Designing a helical minibinder against RecX

A tyrosine stands among leucines, serines and charged side chains on a largely helical surface of our target, the regulatory protein RecX from Katanobacteria. A 64-residue minibinder meets this surface with two helices.

Target sequence, possibly a single domain: MIEEKTFQKIYSKALNFVSDIPRTRKEVLDRLDRYVFKLTLDSEDKYELKLSVLTLLEEDGLINDERYVRDFINNFKLSSKPRSIRKIKYFLFKKGITSDLIERELSLLEGSVETGNIEKELNKAVSRYSGLEGYQLRSKLTSYLLRKGYDGDMVYNVVDTFLGVK

Starting binder: SKEEIKELREFIAEMNEILERAIKQFEADGGKSEFLRNIIRSAARLKNLAEDQLKIAIEELARQ

The two are predicted to dock like this:
């Protein structure tokens, strides 16, 4: 049986921990282990206390791994430094994010990042072929972007939109 | 008890520190962070509970 005072004290320590910087569910759970370690409770009561605090933090919107991953990925998108997808997956995996969540949020990122990246590449190609017009320009822009590995439908849409055909 | 009152006052002080930091950051971010709003709400709730308990503890001590 866990006293309300003890619950409030542990919750407040976790609240302070998450108020500092964003934390994942695993990070909070690991920290809760430290907070309850010193308590004179048996293992079952410590486990229940940790889960009860964790559950309330989730209900209060103070732990949200989906938000954590989205914010993490958005920070790299706003950064001008490209990061390998493998390194992003490894970092998030080490933070205790599930593989399903990692893959889902990265698929959303790749769509958004790919759109932004293709526009940057289009601008480079436009500068490179500035003396061309019409069909010749379209052909050069399209070939340039296809060689970079972008999806064909995306390439055609971006190029045709730029040239005013759509 | 006197010890319970001391502990409640320390807890309230801790919640005030969290509130002060979170409110300052919330205003600096233009009041748009739902996460900071959730922190403020949770800390305020804990503070209010502790203030209620403090009132009862003070009244109980006064009757001894």
């Amino acid at each position: 049986m866990i006293e309300e005072k003890t619950f409030q004290k542990i919750y407040s320590k976790a609240l302070n921990f998450v108020s500092d910087i964003p934390r994942t569910r695993k990070e909070v759970l690991d920290r809760l282990d430290r907070y309850v370690f010193k308590l004179t409770l048996d293992s079952e009561d410590k486990y229940e206390l940790k889960l009860s605090v964790l559950t309330l933090l989730e209900e209060d919107g103070l732990i949200n791994d989906e938000r954590y991953v989205r914010d993490f990925i958005n920070n790299f998108k706003l950064s001008s430094k490209p990061r390998s997808i493998r390194k992003i997956k490894y970092f998030l995996f080490k933070k205790g994010i599930t593989s399903d969540l990692i893959e889902r949020e990265l698929s959303l990122l790749e769509g958004s990042v790919e759109t932004g990246n293709i526009e940057k590449e289009l601008n480079k190609a436009v500068s490179r072929y500035s003396g061309l017009e019409g069909y010749q320009l379209r052909s050069k822009l399209t070939s340039y972007l296809l060689r970079k590995g972008y999806d064909g439908d995306m390439v055609y849409n971006v190029v045709d939109t730029f040239l005013g055909v759509k | 008890s006197k010890e319970e009152i001391k502990e409640l006052r320390e807890f309230i002080a801790e919640m005030n520190e969290i509130l002060e930091r979170a409110i300052k950051q919330f205003e600096a971010d233009g009041g748009k962070s739902e996460f900071l709003r959730n922190i403020i709400r949770s800390a305020a709730r804990l503070k209010n509970l502790a203030e209620d308990q403090l009132k009862i503890a003070i009244e109980e001590l006064a009757r001894q």

Every structure here is a model, and whether an edit strengthens binding, weakens it or leaves it alone is computed, not measured. Each mutant is built on and compared with the parent, the best design so far. All edits are in the binder.

1. Problem: What happens when N38F puts an aromatic ring on helix 2? Solution: Computed binding goes down. The binder's Asn38 donates a hydrogen bond to the backbone of target Asp60, which phenylalanine cannot do. That loss is a plausible cause, although the mutant cannot be placed reliably on the target. The parent stays.

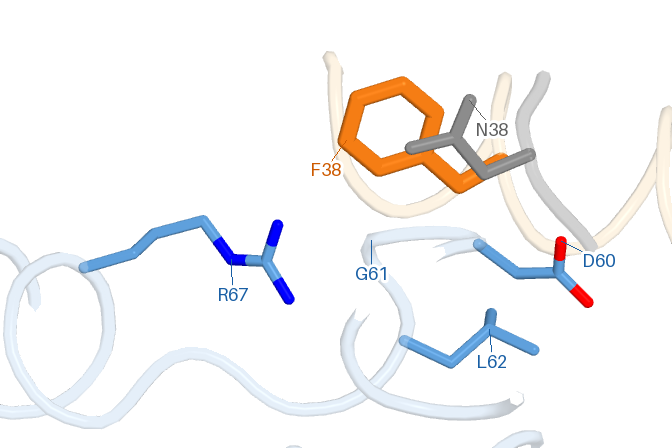
N38F near target Asp60, Gly61, Leu62 and Arg67, with the old side chain gray, the new one orange and target residues blue. In every panel, a dashed line is a polar contact in that particular model; the discussion ignores those that don't recur across predictions.

2. Problem: How does S42A, which removes a hydroxyl from helix 2, fare? Solution: Computed binding goes up, and this becomes the parent. Ser42 hydrogen-bonds to target Tyr11 and rests against target Leu15; alanine keeps only the leucine contact. Its nonpolar methyl and its preference for helices may outweigh the lost bond.

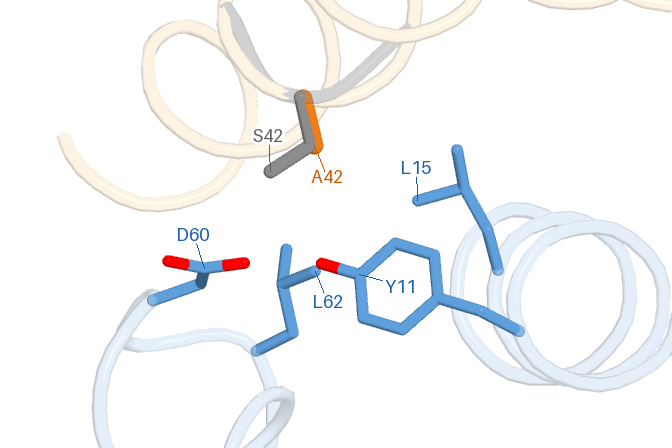
S42A with target Tyr11, Leu15, Asp60 and Leu62.

3. Problem: What follows from F11E+N38D, which adds an acid to each helix? Solution: Computed binding drops steeply, and no trustworthy complex emerges. Glutamate replaces a ring that lies against target Ser12. Aspartate cannot donate the hydrogen bond to the backbone of target Asp60, and may repel that residue's charge. Either edit could be responsible, and neither is kept.

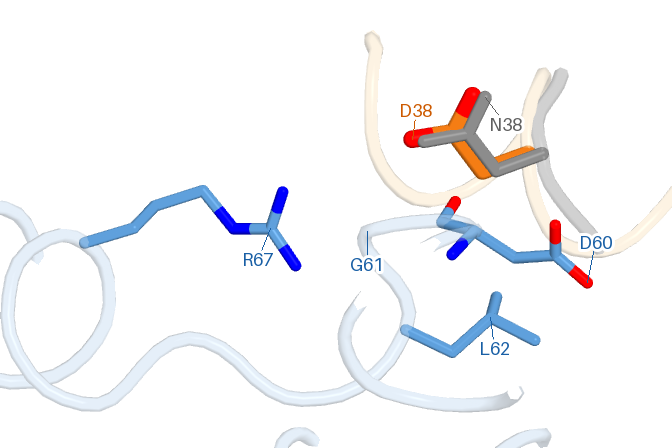
N38D with target Asp60, Gly61, Leu62 and Arg67.

4. Problem: And if I18Y+L46A enlarges a side chain on helix 1 while shrinking one on helix 2? Solution: Computed binding goes far down. In the parent, Ile18 touches target Leu15 and Asn16, and Leu46 covers target Tyr11 and Ser12. Crowding at one spot or a gap at the other could be the cause, but the mutant's placement is too uncertain to tell.

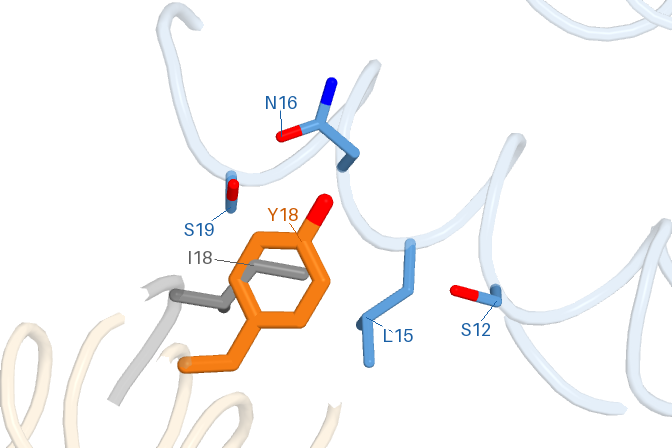
I18Y with target Ser12, Leu15, Asn16 and Ser19.

5. Problem: What does F11I, a branched chain in place of a ring on helix 1, do? Solution: It sends computed binding up and is carried forward. Isoleucine still meets target Ser12, while its neighbours adjust: binder Glu4 forms a salt bridge with target Lys5, Met15 reaches target Leu15, and Leu46 trades target Tyr11 for Gln8. The smaller side chain may let the helices settle more snugly.

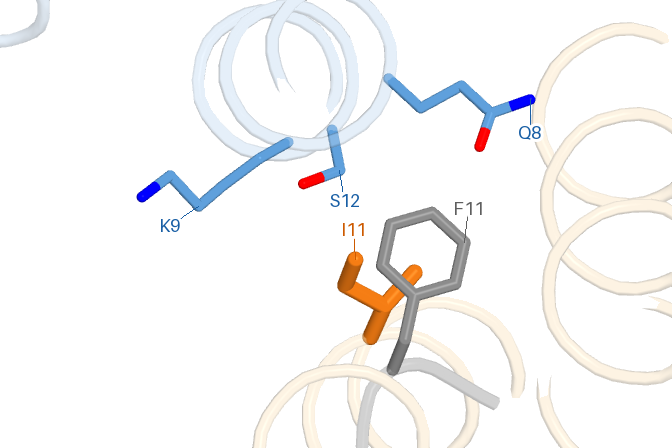
F11I with target Gln8, Lys9 and Ser12.

6. Problem: What is the effect of F35Y, one extra hydroxyl on helix 2? Solution: Computed binding holds about level, so the parent stays. Tyrosine keeps phenylalanine's contacts with target Leu62 and Arg67, adds Pro22, and hydrogen-bonds to the backbone of Val18. The new bond perhaps only repays the cost of taking the hydroxyl out of water.

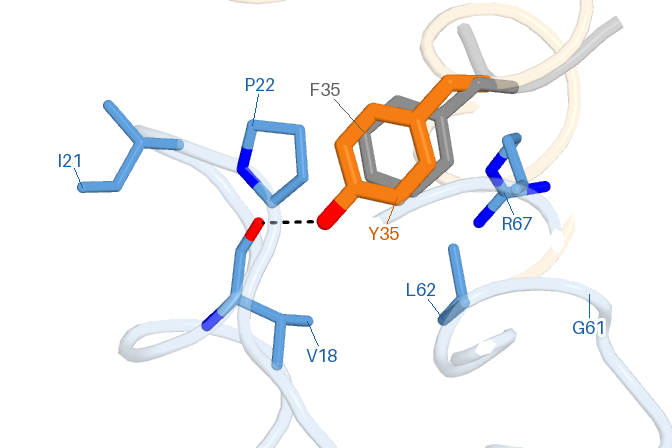
F35Y with target Val18, Ile21, Pro22, Gly61, Leu62 and Arg67.

7. Problem: How does M15S+I39Y, with an edit on each helix, compare? Solution: Computed binding falls sharply. Serine gives up methionine's hold on target Ser12 and Leu15. Where Ile39 touches target Ser19, tyrosine also reaches Leu15, Val18 and Leu62 and bonds to the Leu15 backbone. Yet binder Glu4, Phe35 and Ala42 each lose a contact. Lost packing or a wedging ring could explain the result.

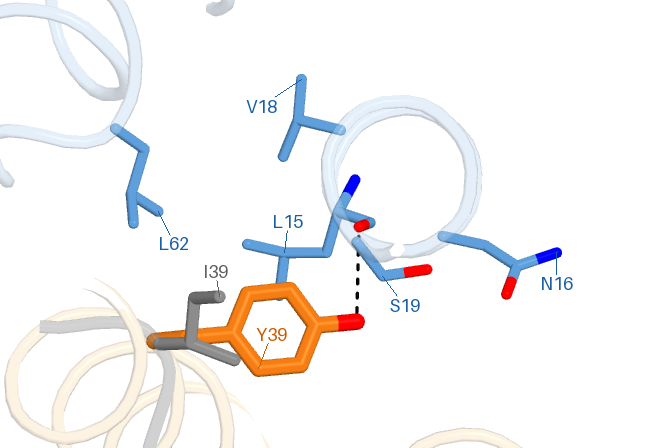
I39Y with target Leu15, Asn16, Val18, Ser19 and Leu62.

8. Problem: What comes of two polar groups on helix 1, through I11Y+I18E? Solution: Computed binding goes down a long way. Tyr11 of the binder hydrogen-bonds to target Ser12, Glu18 does so to target Asn16, and helix 2 gains contacts with the target's Tyr11. However, binder Met15 leaves target Leu15. The new bonds apparently cannot replace the two isoleucines' nonpolar packing, though we cannot apportion the loss.

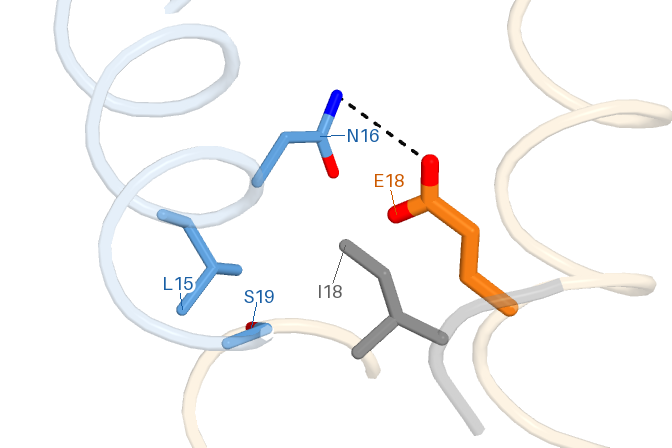
I18E with target Leu15, Asn16 and Ser19.

9. Problem: Where does M15W, in the middle of helix 1, take us? Solution: Far down in computed binding. Tryptophan keeps methionine's contacts with target Ser12 and Leu15 and adds Tyr11. But binder Ala42 loses target Leu15, Phe35 loses target Arg67, and the salt bridge to target Lys5 passes from Glu4 to Glu7. The rigid ring probably shifts the binder where flexible methionine fits in.

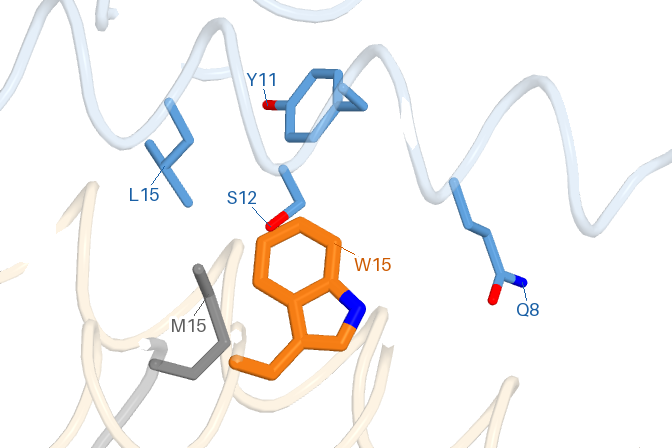
M15W with target Gln8, Tyr11, Ser12 and Leu15.

10. Problem: What if L49I moves a side-chain branch further along helix 2? Solution: Computed binding hardly moves, and the edit is dropped. Isoleucine lies against target Gln8, which leucine only grazes, and binder Leu46 regains target Tyr11. Meanwhile binder Gln53 loses its hydrogen bond to Gln8, so the changes may cancel.

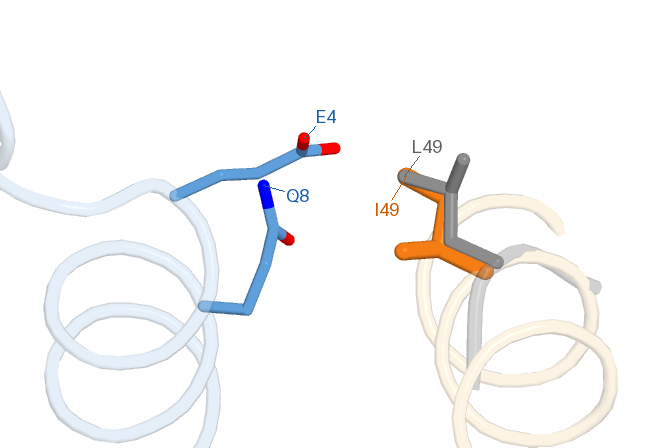
L49I with target Glu4 and Gln8.

11. Problem: How is a ring received on helix 2 in L46Y? Solution: Computed binding goes down. Leucine sits against target Gln8 and Ser12; tyrosine keeps Gln8 but exchanges Ser12 for Tyr11. A compact aliphatic chain seems to suit this spot better than a long, flat one, even beside the target's own ring.

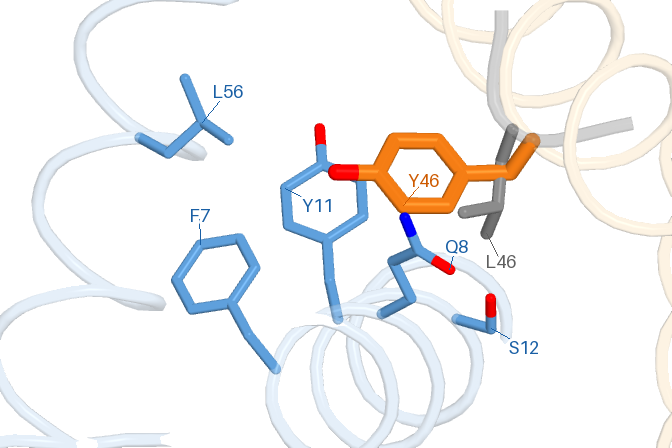
L46Y with target Phe7, Gln8, Tyr11, Ser12 and Leu56.

12. Problem: What does added nonpolar bulk on helix 2 do in A43I? Solution: It pulls computed binding down heavily. Alanine only brushes target Leu15, whereas isoleucine presses against it. Binder Leu46 gains target Tyr11, and Glu4 loses its salt bridge to target Lys5. That distant change suggests the binder must move to make room.

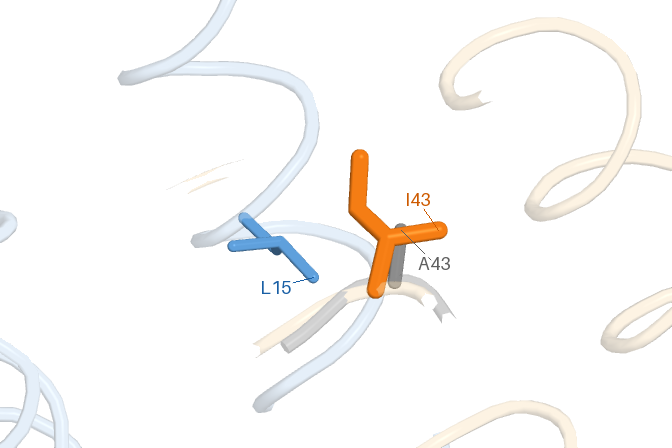
A43I with target Leu15.

13. Problem: What about leucine at the same position, A43L? Solution: Again computed binding goes far down. Leucine also reaches target Leu15, but binder Met15 loses that residue and Phe35 loses target Arg67, while contacts along helix 1 reshuffle. Since both isomers do poorly, size is a likelier cause than branching.

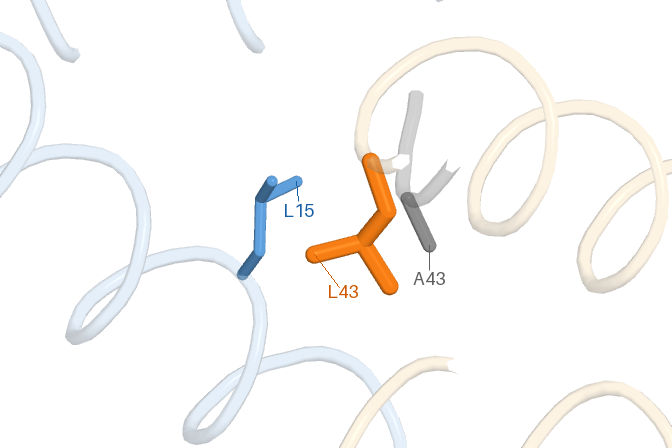
A43L with target Leu15.

14. Problem: How does I18L, an exchange of isomers on helix 1, turn out? Solution: Computed binding is essentially unchanged, and the parent stays. Leucine touches target Leu15 in place of Asn16. Binder Ile11 gains target Gln8 and Lys9, while Phe35 loses target Arg67. Either aliphatic shape appears acceptable here.

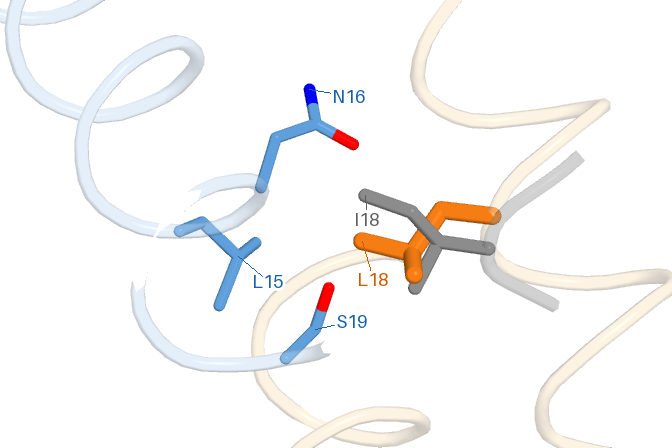
I18L with target Leu15, Asn16 and Ser19.

15. Problem: What does E7P, a proline early in helix 1, do? Solution: Computed binding stays much the same, and the edit is not kept. Glu7 scarcely reaches target Lys9 in the parent, and proline makes no lasting contact, so there is little to lose. Proline usually disrupts helices, but may cost less this near the start.

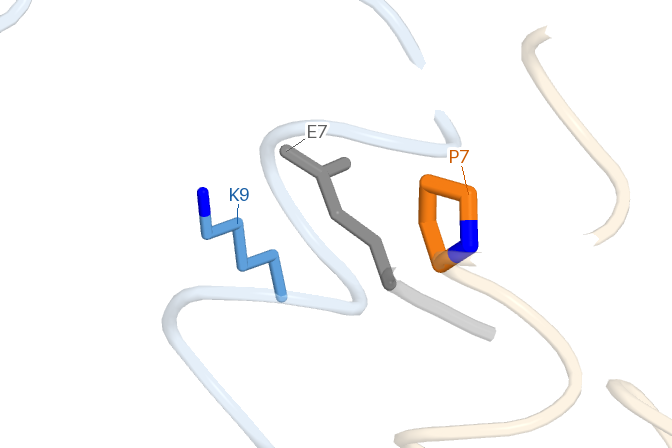
E7P with target Lys9.

16. Problem: What happens with F35Y+I39L, a turn apart on helix 2? Solution: Computed binding goes up, giving a new parent. Tyr35 bonds to the backbone of target Val18 and packs against Pro22 and Leu62, letting go of Arg67. Leu39 keeps isoleucine's contact with target Ser19 and adds Leu15 and Leu62. Because F35Y alone is neutral, the gain probably comes from leucine's fit or from the pairing; I39L is not tested alone.

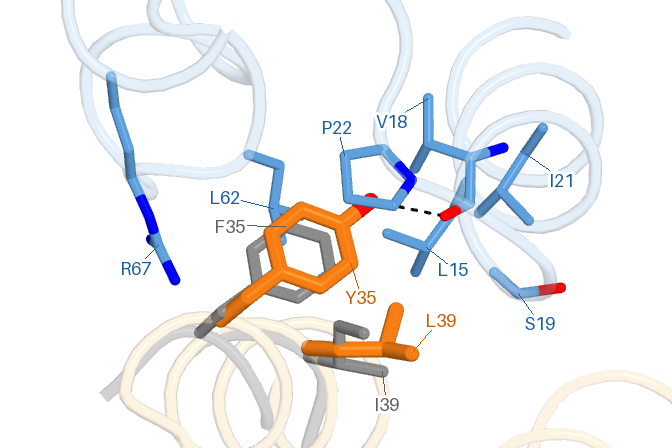
F35Y+I39L with target Leu15, Val18, Ser19, Ile21, Pro22, Leu62 and Arg67.

The best design overall carries F11I+F35Y+I39L+S42A. Its computed binding is far above that of the start, and its interface is modelled with confidence.

Final binder: SKEEIKELREIIAEMNEILERAIKQFEADGGKSEYLRNLIRAAARLKNLAEDQLKIAIEELARQ

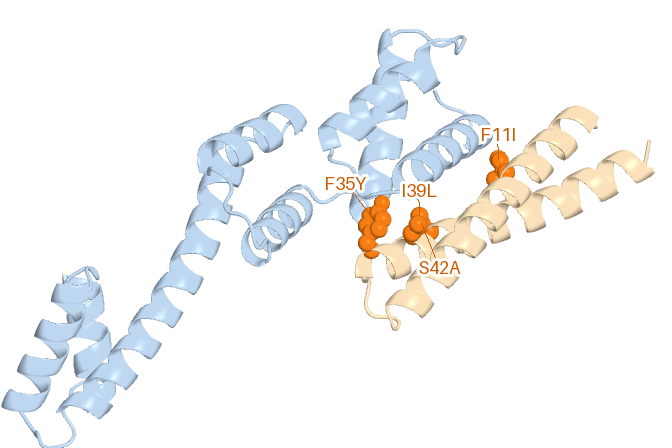
The whole final complex, with the target pale blue, the binder pale orange and side chains that differ from the start as orange spheres.

What does this target want? The predictions favor closely fitted nonpolar side chains around its Ser12, Leu15 and Leu62. On the binder, that means isoleucine at 11, flexible methionine at 15, isoleucine or leucine at 18, leucine at 46, and small alanines at 42 and 43. Leucine at 39 is favored together with tyrosine at 35, which reaches the target's Val18 backbone and Pro22.

Polar contacts border this core in the final model: binder Arg21 with target Ser19, Asn38 with the target Gly61 backbone, Arg45 with target Asp60, and Gln53 with target Gln8. Of these, only 38 is varied, and the predictions favor keeping its asparagine. Positions 7 and 49 tolerate the edits tried.

The predictions argue against extra bulk at 43, large rings at 15 or 46, and an aromatic at 38. Acids at 11, 18 and 38 also look unpromising, though each appears only in a double mutant. Around target Leu15, a new contact seems worthwhile only if the rest of the interface stays seated.